# Designing a minibinder for a mycobacterial DUF3562 protein

The surface this binder covers is a loop and the neighbouring helices of a DUF3562 domain-containing protein from Mycobacteriaceae. The binder has 78 residues in three helices. All structures and binding effects here are model predictions, and none is an experimental finding.

Target sequence: MLKIDEGEQIANVQDRLMKRFTDVPAEQVSATVAQAHKHFITSTVRDYVALLVERRAHAELQASLHRRG

Starting binder: SPEEDEIKEFRARRFLKMARKSEAKSPKPLEELIEIAEAFIDILKHIESEEAKELRKELKKILKRLKRRLKEARAAMQ

Backbone model:
Amino acid sequence: MLKIDEGEQIANVQDRLMKRFTDVPAEQVSATVAQAHKHFITSTVRDYVALLVERRAHAELQASLHRRG
Amino acid sequence: SPEEDEIKEFRARRFLKMARKSEAKSPKPLEELIEIAEAFIDILKHIESEEAKELRKELKKILKRLKRRLKEARAAMQ
């Protein structure tokens, strides 16, 4: 039953995405992750929220680079 | 990396076990399970292993079952 809490999981998502999207300002990565996390605020199946947040934020960051390029 | 692939496969297998046991009967939890299943299918399609292929097949089966249950759940709420 000892698992890292959802907040720590989201912080880990932020760290991974900041390392992956080095051309995106850190504050934009953080905002994108926070926005994705809010999308799931009412989710009832919580064990996979961080997975879904990362997937959604990753897609949005890729899309934003595509629009700017 | 092979280690990251094994972790992804392990997590997918744990999800399958939970989803098979789920008796969710309302649309919201069913919609959530469907989204998770789709996420794992996307993740596993980039792994070239027999386990990932097997897991994707089983995830696609549970996905069809969940979508059928979602349709039934929505009809029951009318």

At the start, binder helix 2 runs from the target's T42–V45 loop past its Y48, L51 and L52 to R55, while helix 1 rests against target Y48. Each mutant is built from and compared with the incumbent, the best design so far. Edits always refer to the binder.

## The edges of the site

Problem: Could P2K+R11M cost the binder some of its grip on the target?

Solution: Yes, the predicted grip loosens, and the starting design stays. Binder position 2 has no steady contact either way. In helix 1, R11 grazes target L51, whereas methionine packs against target M1. These contacts do not explain the decline.

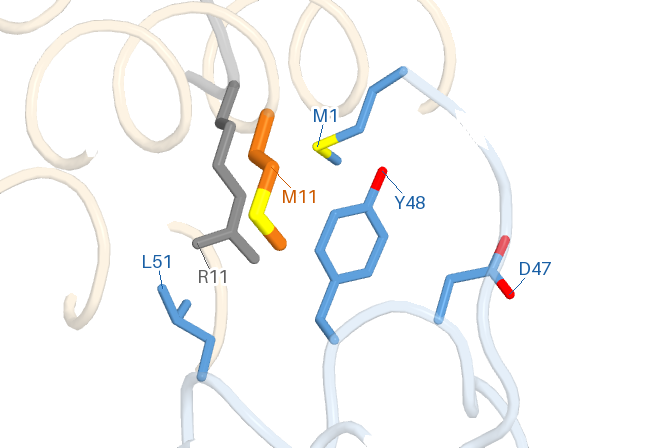
R11M near target M1, D47, Y48 and L51, with the old side chain gray, the new one orange and target residues blue. These views use one predicted model apiece and draw its polar contacts as dashes; the text counts only contacts that most of the models share.

Problem: If D42E+K61A were made, would you call the result a stronger or weaker binder?

Solution: Stronger, by prediction, and this mutant becomes the incumbent. Binder D42 in helix 2 forms a salt bridge with target R55, but the longer glutamate holds no steady contact, and position 61 in helix 3 is off the interface. Glutamate and alanine both favor helices, so a steadier fold is one possible reason.

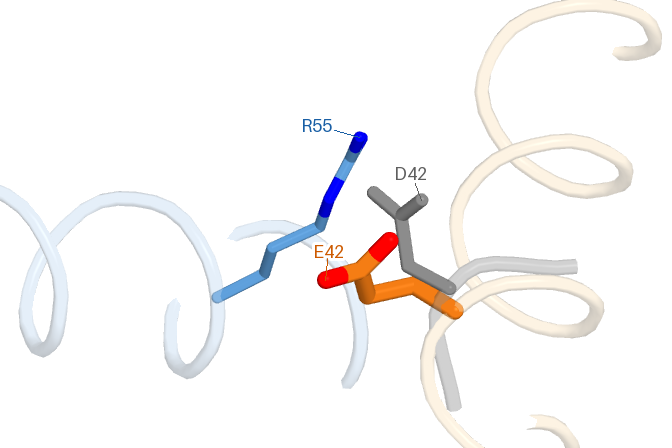
D42E beside target R55.

## The target's T42–V45 loop

Problem: Suppose E32S+L33H+F40Y were present. Would this become a poorer binder?

Solution: Yes, a far poorer one in the model. Binder E32 packs along target S43, T44 and V45, hydrogen-bonding to T44 and to the backbone of T44 and V45. Serine merely brushes V45, and binder K28 loses target T42. The binder's H33 and Y40 keep their predecessors' contacts, so the short serine is the likeliest cause. A new salt bridge from binder E38 to target R55 does not compensate.

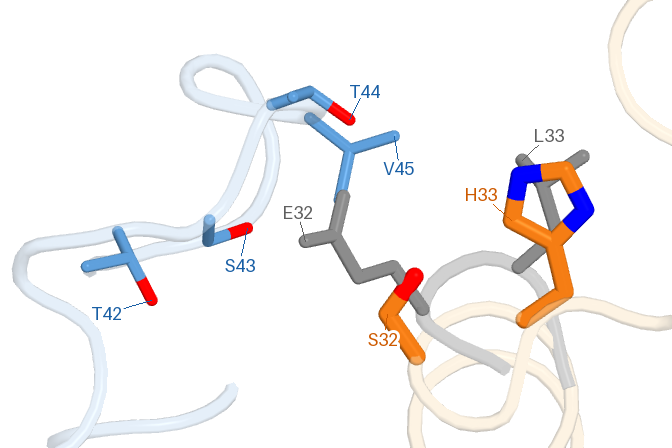
E32S and L33H beside target T42, S43, T44 and V45.

Problem: Could F15L+E32Q loosen the binder's hold?

Solution: Yes, the predicted hold loosens greatly. Leucine at helix 1 position 15 still packs on target Y48, and binder R11 gains contacts with target D47 and Y48. Glutamine, however, bonds only to target S43, and binder K28 again loses target T42. A carboxylate is well suited to accepting hydrogen bonds from a loop backbone, so E32's charge may matter as well as its length.

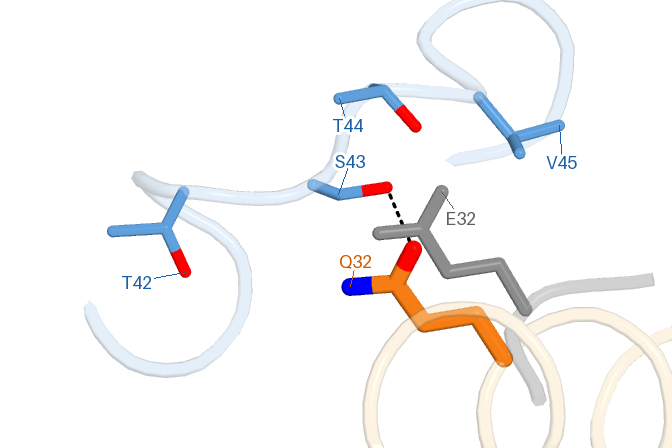
E32Q beside target T42, S43, T44 and V45.

Problem: With E35P+I36E, would you expect a stronger or weaker binder?

Solution: Much weaker, the model says, and in a different pose. Binder E35 lies against target F40 and L52, and I36 against target V45, Y48 and L52. In the mutant, proline meets target H39 and F40, while the new glutamate bonds to target S43 and T44. Proline probably strains helix 2, and a charge is ill suited to isoleucine's hydrophobic place.

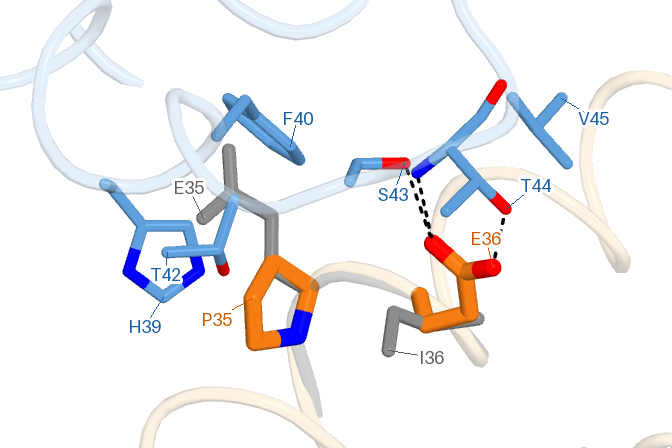
I36E and E35P with target H39, F40, T42, S43, T44 and V45, the old binder laid onto the new pose.

## The target's Y48, L51, L52 and R55

Problem: Suppose K8Y+R14K+I43V were present. Would binding be poorer?

Solution: No, it is predicted to be better, and all three edits are carried forward. Binder K8 has no steady contact, whereas tyrosine lightly reaches target R16, L51 and E54. Position 14 skims target Y48 as before, valine touches target L51 less than isoleucine does, and binder E42 now packs on target R55. Wider coverage by helix 1 may help, but no edit is isolated.

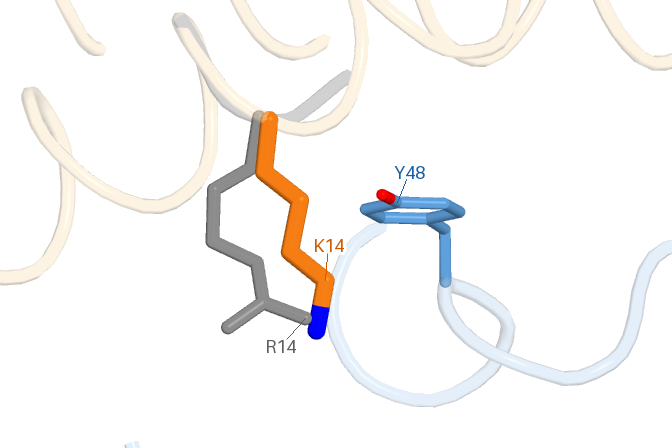
R14K beside target Y48.

Problem: Could A39V+F40V+E42A cost the binder some grip?

Solution: Yes, a great deal of its predicted grip, and no reliable pose emerges. In the incumbent, binder A39 sits against target L51 and R55, F40 against target Y48 and L51, and E42 pairs with target R55. Valine may crowd the first site and underfill the second, while alanine cannot form a salt bridge.

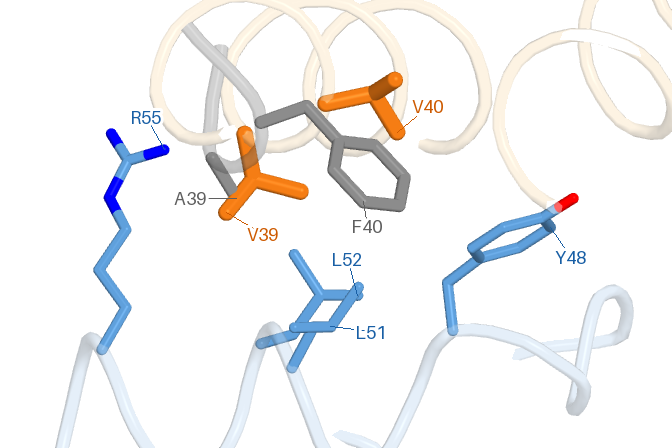
A39V and F40V with target Y48, L51, L52 and R55.

Problem: If L33F+E35Y+E38D were made, would the binder be stronger or weaker?

Solution: Far weaker, as computed. Phenylalanine packs on target V45, which leucine only grazes, but tyrosine loses binder E35's close fit against target F40 and L52. Position 38 stays marginal to target R55, and binder E42 stops packing on that arginine. The two larger rings may keep helix 2 from seating properly.

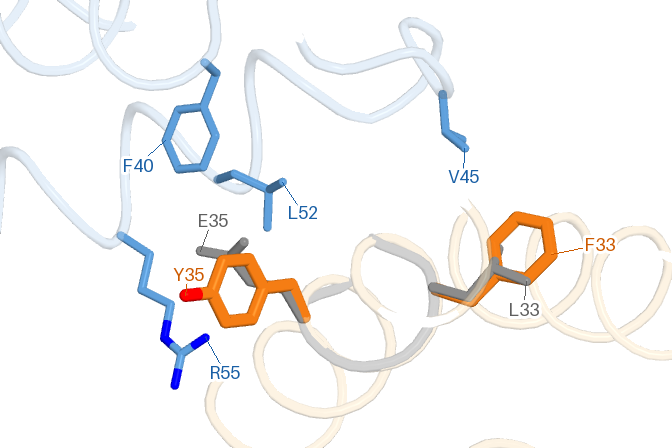
E35Y and L33F with target F40, V45, L52 and R55.

Problem: Suppose the binder carried R11K+E35D+E42D. Would it be a poorer one?

Solution: Yes, it is predicted to be poorer. Lysine gives up binder R11's packing on target M1 and just brushes target Y48. Binder D35 loses E35's packing on target F40 and L52, and D42 keeps the salt bridge to target R55 without packing on it. Every charge is preserved, which suggests that side-chain reach matters.

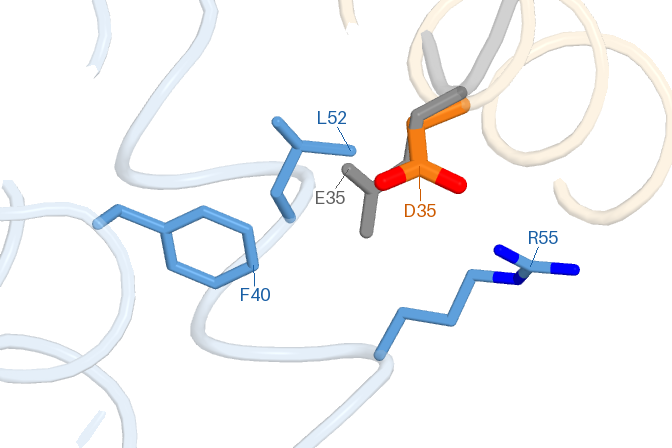
E35D with target F40, L52 and R55.

Problem: Could R11M+R65K weaken the grip?

Solution: No, the predicted grip stays about as before, and the incumbent remains. Methionine packs on target M1 as arginine does, binder K14 gains a salt bridge to target D47, and position 65 in helix 3 stays off the interface. Position 11 seems able to do without its charge here.

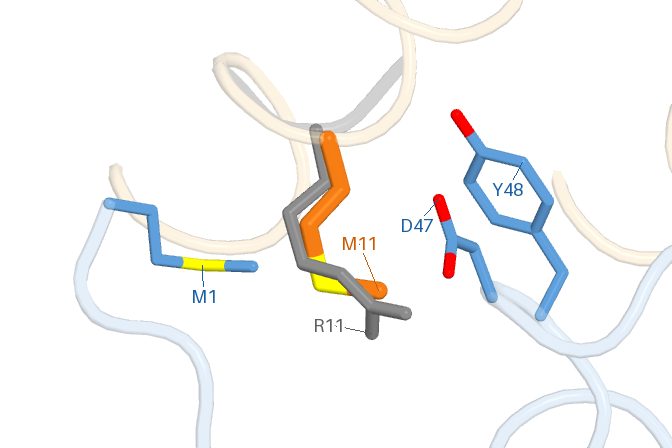
R11M with target M1, D47 and Y48.

Problem: Would you call I36F+E38Y+F40Q a stronger or weaker binder?

Solution: Much weaker by prediction, with no dependable placement on the target. Binder I36 and F40 together cover target V45, Y48, L51 and L52, while E38 only skirts target R55. A ring at 36 may be too bulky, and glutamine at 40 would bring a polar group to a hydrophobic patch.

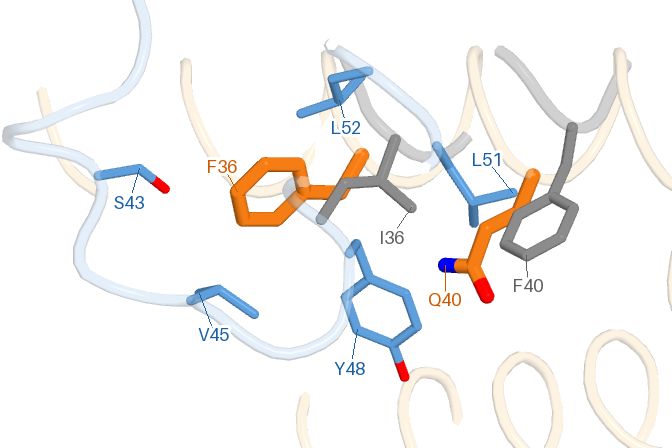
I36F and F40Q with target S43, V45, Y48, L51 and L52.

Problem: Suppose E32Q+A39K were present. Would the binder be poorer?

Solution: Yes, far poorer in the model, which cannot settle on a pose. Glutamine removes the binder carboxylate that bonds to target T44 and V45. Lysine puts a long, positive side chain where alanine fits against target L51 and the positive R55. Either could be harmful.

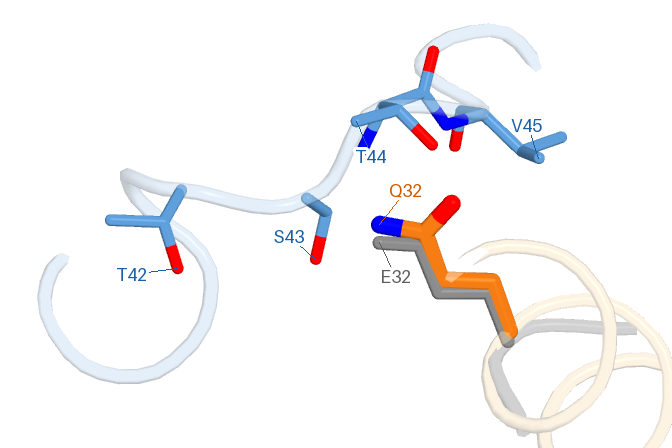
E32Q with target T42, S43, T44 and V45, the mutant laid onto the earlier design's pose.

## Helix 1 and its neighbours on helix 2

Problem: Could E4R+K21A+I62M cost the binder some of its hold?

Solution: No, the predicted hold tightens, and this mutant is the new incumbent. Binder E4 has no steady contact, while arginine packs against target R16 despite their like charges. Arginines can stack their flat ends, which might contribute. Positions 21 and 62 remain off the interface, and binder K28 loses its hydrogen bond to target T42, so the contacts leave the gain largely unexplained.

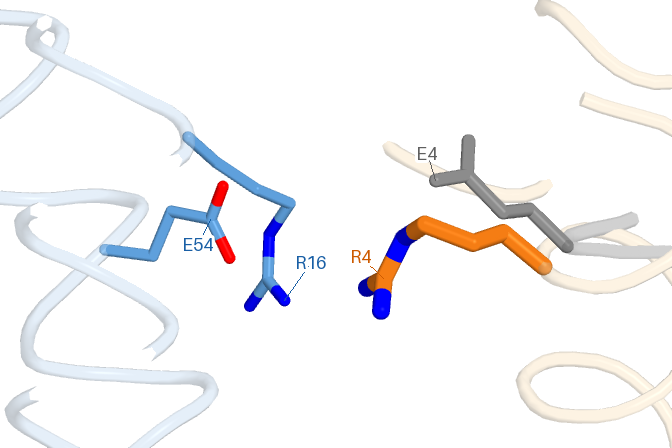
E4R with target R16 and E54.

Problem: If R11M+K14R+F40L were made, would binding be stronger or weaker?

Solution: Neither; it is predicted to be comparable, and the incumbent stays. Methionine trades binder R11's hydrogen bond to the target D47 backbone for contacts with target Y48 and L51. Binder R14 forms a salt bridge with target D47 that K14 lacks. Leucine keeps target L51 but loses Y48, while binder M18 and V43 gain packing on target V45 and L51 respectively. These gains may offset the smaller side chain at 40.

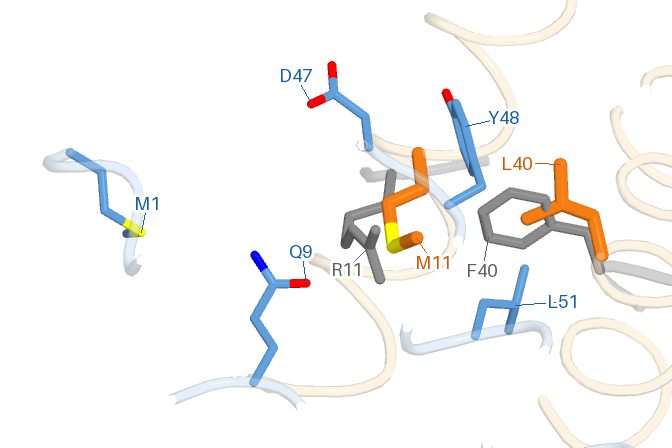
R11M and F40L with target M1, Q9, D47, Y48 and L51.

Problem: Suppose F15M+I36M+V43Q were present. Would this be a poorer binder?

Solution: Yes, a much poorer one by prediction, without a trustworthy pose. Binder F15 and I36 both press on target Y48, and V43 lies at the fringe of target L51. Methionine is hydrophobic but flexible, so two of them may fail to reproduce the shape around the tyrosine. The polar glutamine may add to the loss.

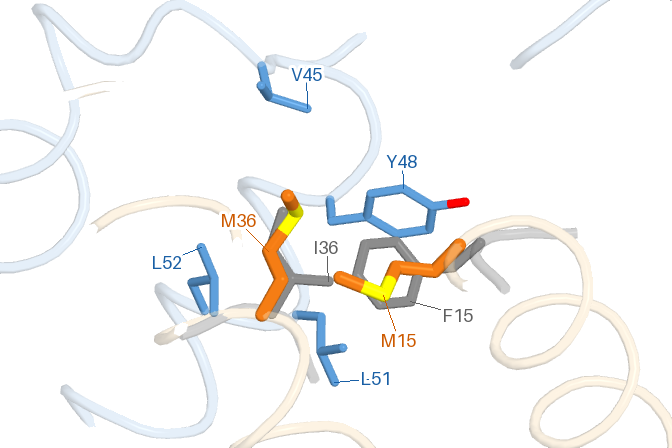
I36M and F15M with target V45, Y48, L51 and L52.

Problem: Could R11Y+E32H+E42K loosen the grip?

Solution: Yes, the computed grip loosens sharply, and the model finds no convincing complex. The edits replace binder R11, which bonds to the target D47 backbone, E32, which holds the target's loop, and E42, which pairs with target R55. Histidine is a poor stand-in for a carboxylate, and lysine would probably repel R55.

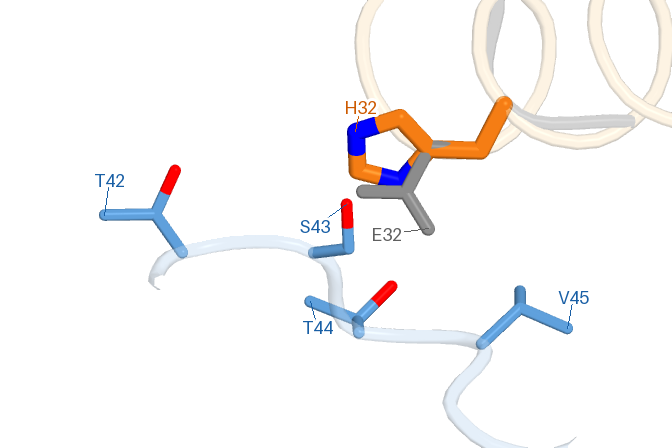
E32H with target T42, S43, T44 and V45, the mutant laid onto the earlier design's pose.

Problem: With Y8H+E42L, would you expect a stronger or weaker binder?

Solution: Weaker, according to the prediction. Histidine loses binder Y8's light touch on target R16, L51 and E54, and leucine packs on target R55 but cannot pair with its charge. Binder F15 also loses a backbone hydrogen bond with target Y48, though binder K28 regains its bond to target T42. Either edit could be responsible.

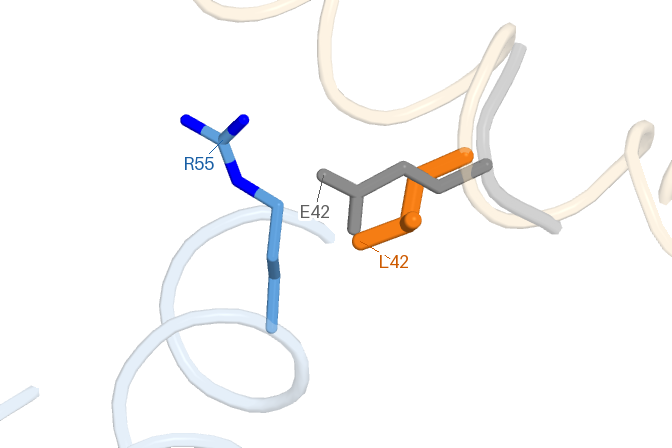
E42L beside target R55.

Problem: Suppose K14W+E38Y were present. Would the binder become poorer?

Solution: Yes, far poorer as modelled. Tryptophan only brushes target Y48, just as lysine does. Binder E38 forms a salt bridge with target R55 in the incumbent, whereas tyrosine hardly reaches it. Binder K28 regains its bond to target T42, but E32 stops packing on target V45. The lost charge pair is a plausible cause, although tryptophan's bulk may contribute.

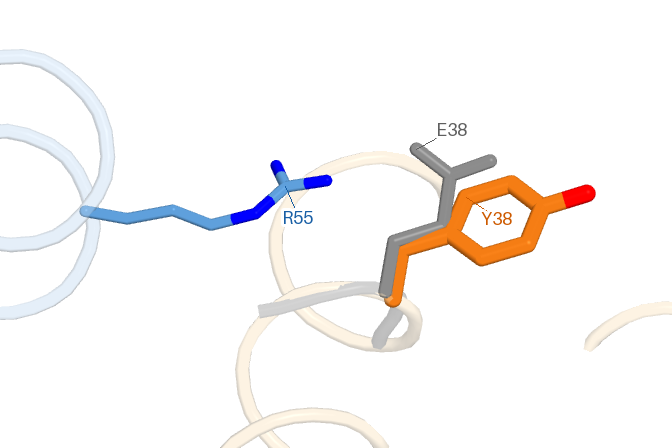
E38Y beside target R55.

## The whole interface

The best design carries E4R+K8Y+R14K+K21A+D42E+I43V+K61A+I62M. It is predicted to bind far better than the start, with a confidently modelled interface.

Final binder: SPERDEIYEFRARKFLKMARASEAKSPKPLEELIEIAEAFIEVLKHIESEEAKELRKELKAMLKRLKRRLKEARAAMQ

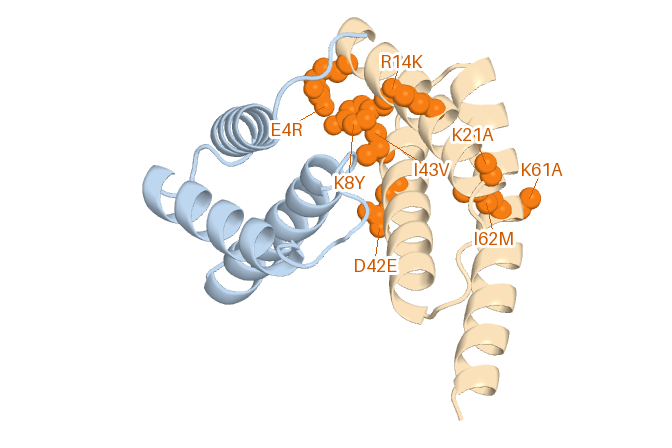
The final complex, with the target pale blue, the binder pale orange and side chains that differ from the start shown as orange spheres.

The predictions favor glutamate at binder position 32, hydrogen-bonded to the target's loop at T44 and V45. Every mutant that replaces it fares far worse, though each has other edits too. Against target V45, Y48, L51 and L52, they favor a hydrophobic face made of binder F15, I36, a small A39, and F40, where leucine is tolerated alongside other edits. Binder E35 appears useful for its reach to target F40 and L52, and E38 and E42 supply negative charge for target R55.

The edge of helix 1 seems more forgiving: position 11 can accept arginine or methionine, and R4 and Y8 accompany predicted gains near target R16. The predictions argue against proline within helix 2, polar groups at 36 or 40, added bulk at 35, 36, 38 or 39, and positive charge facing target R55.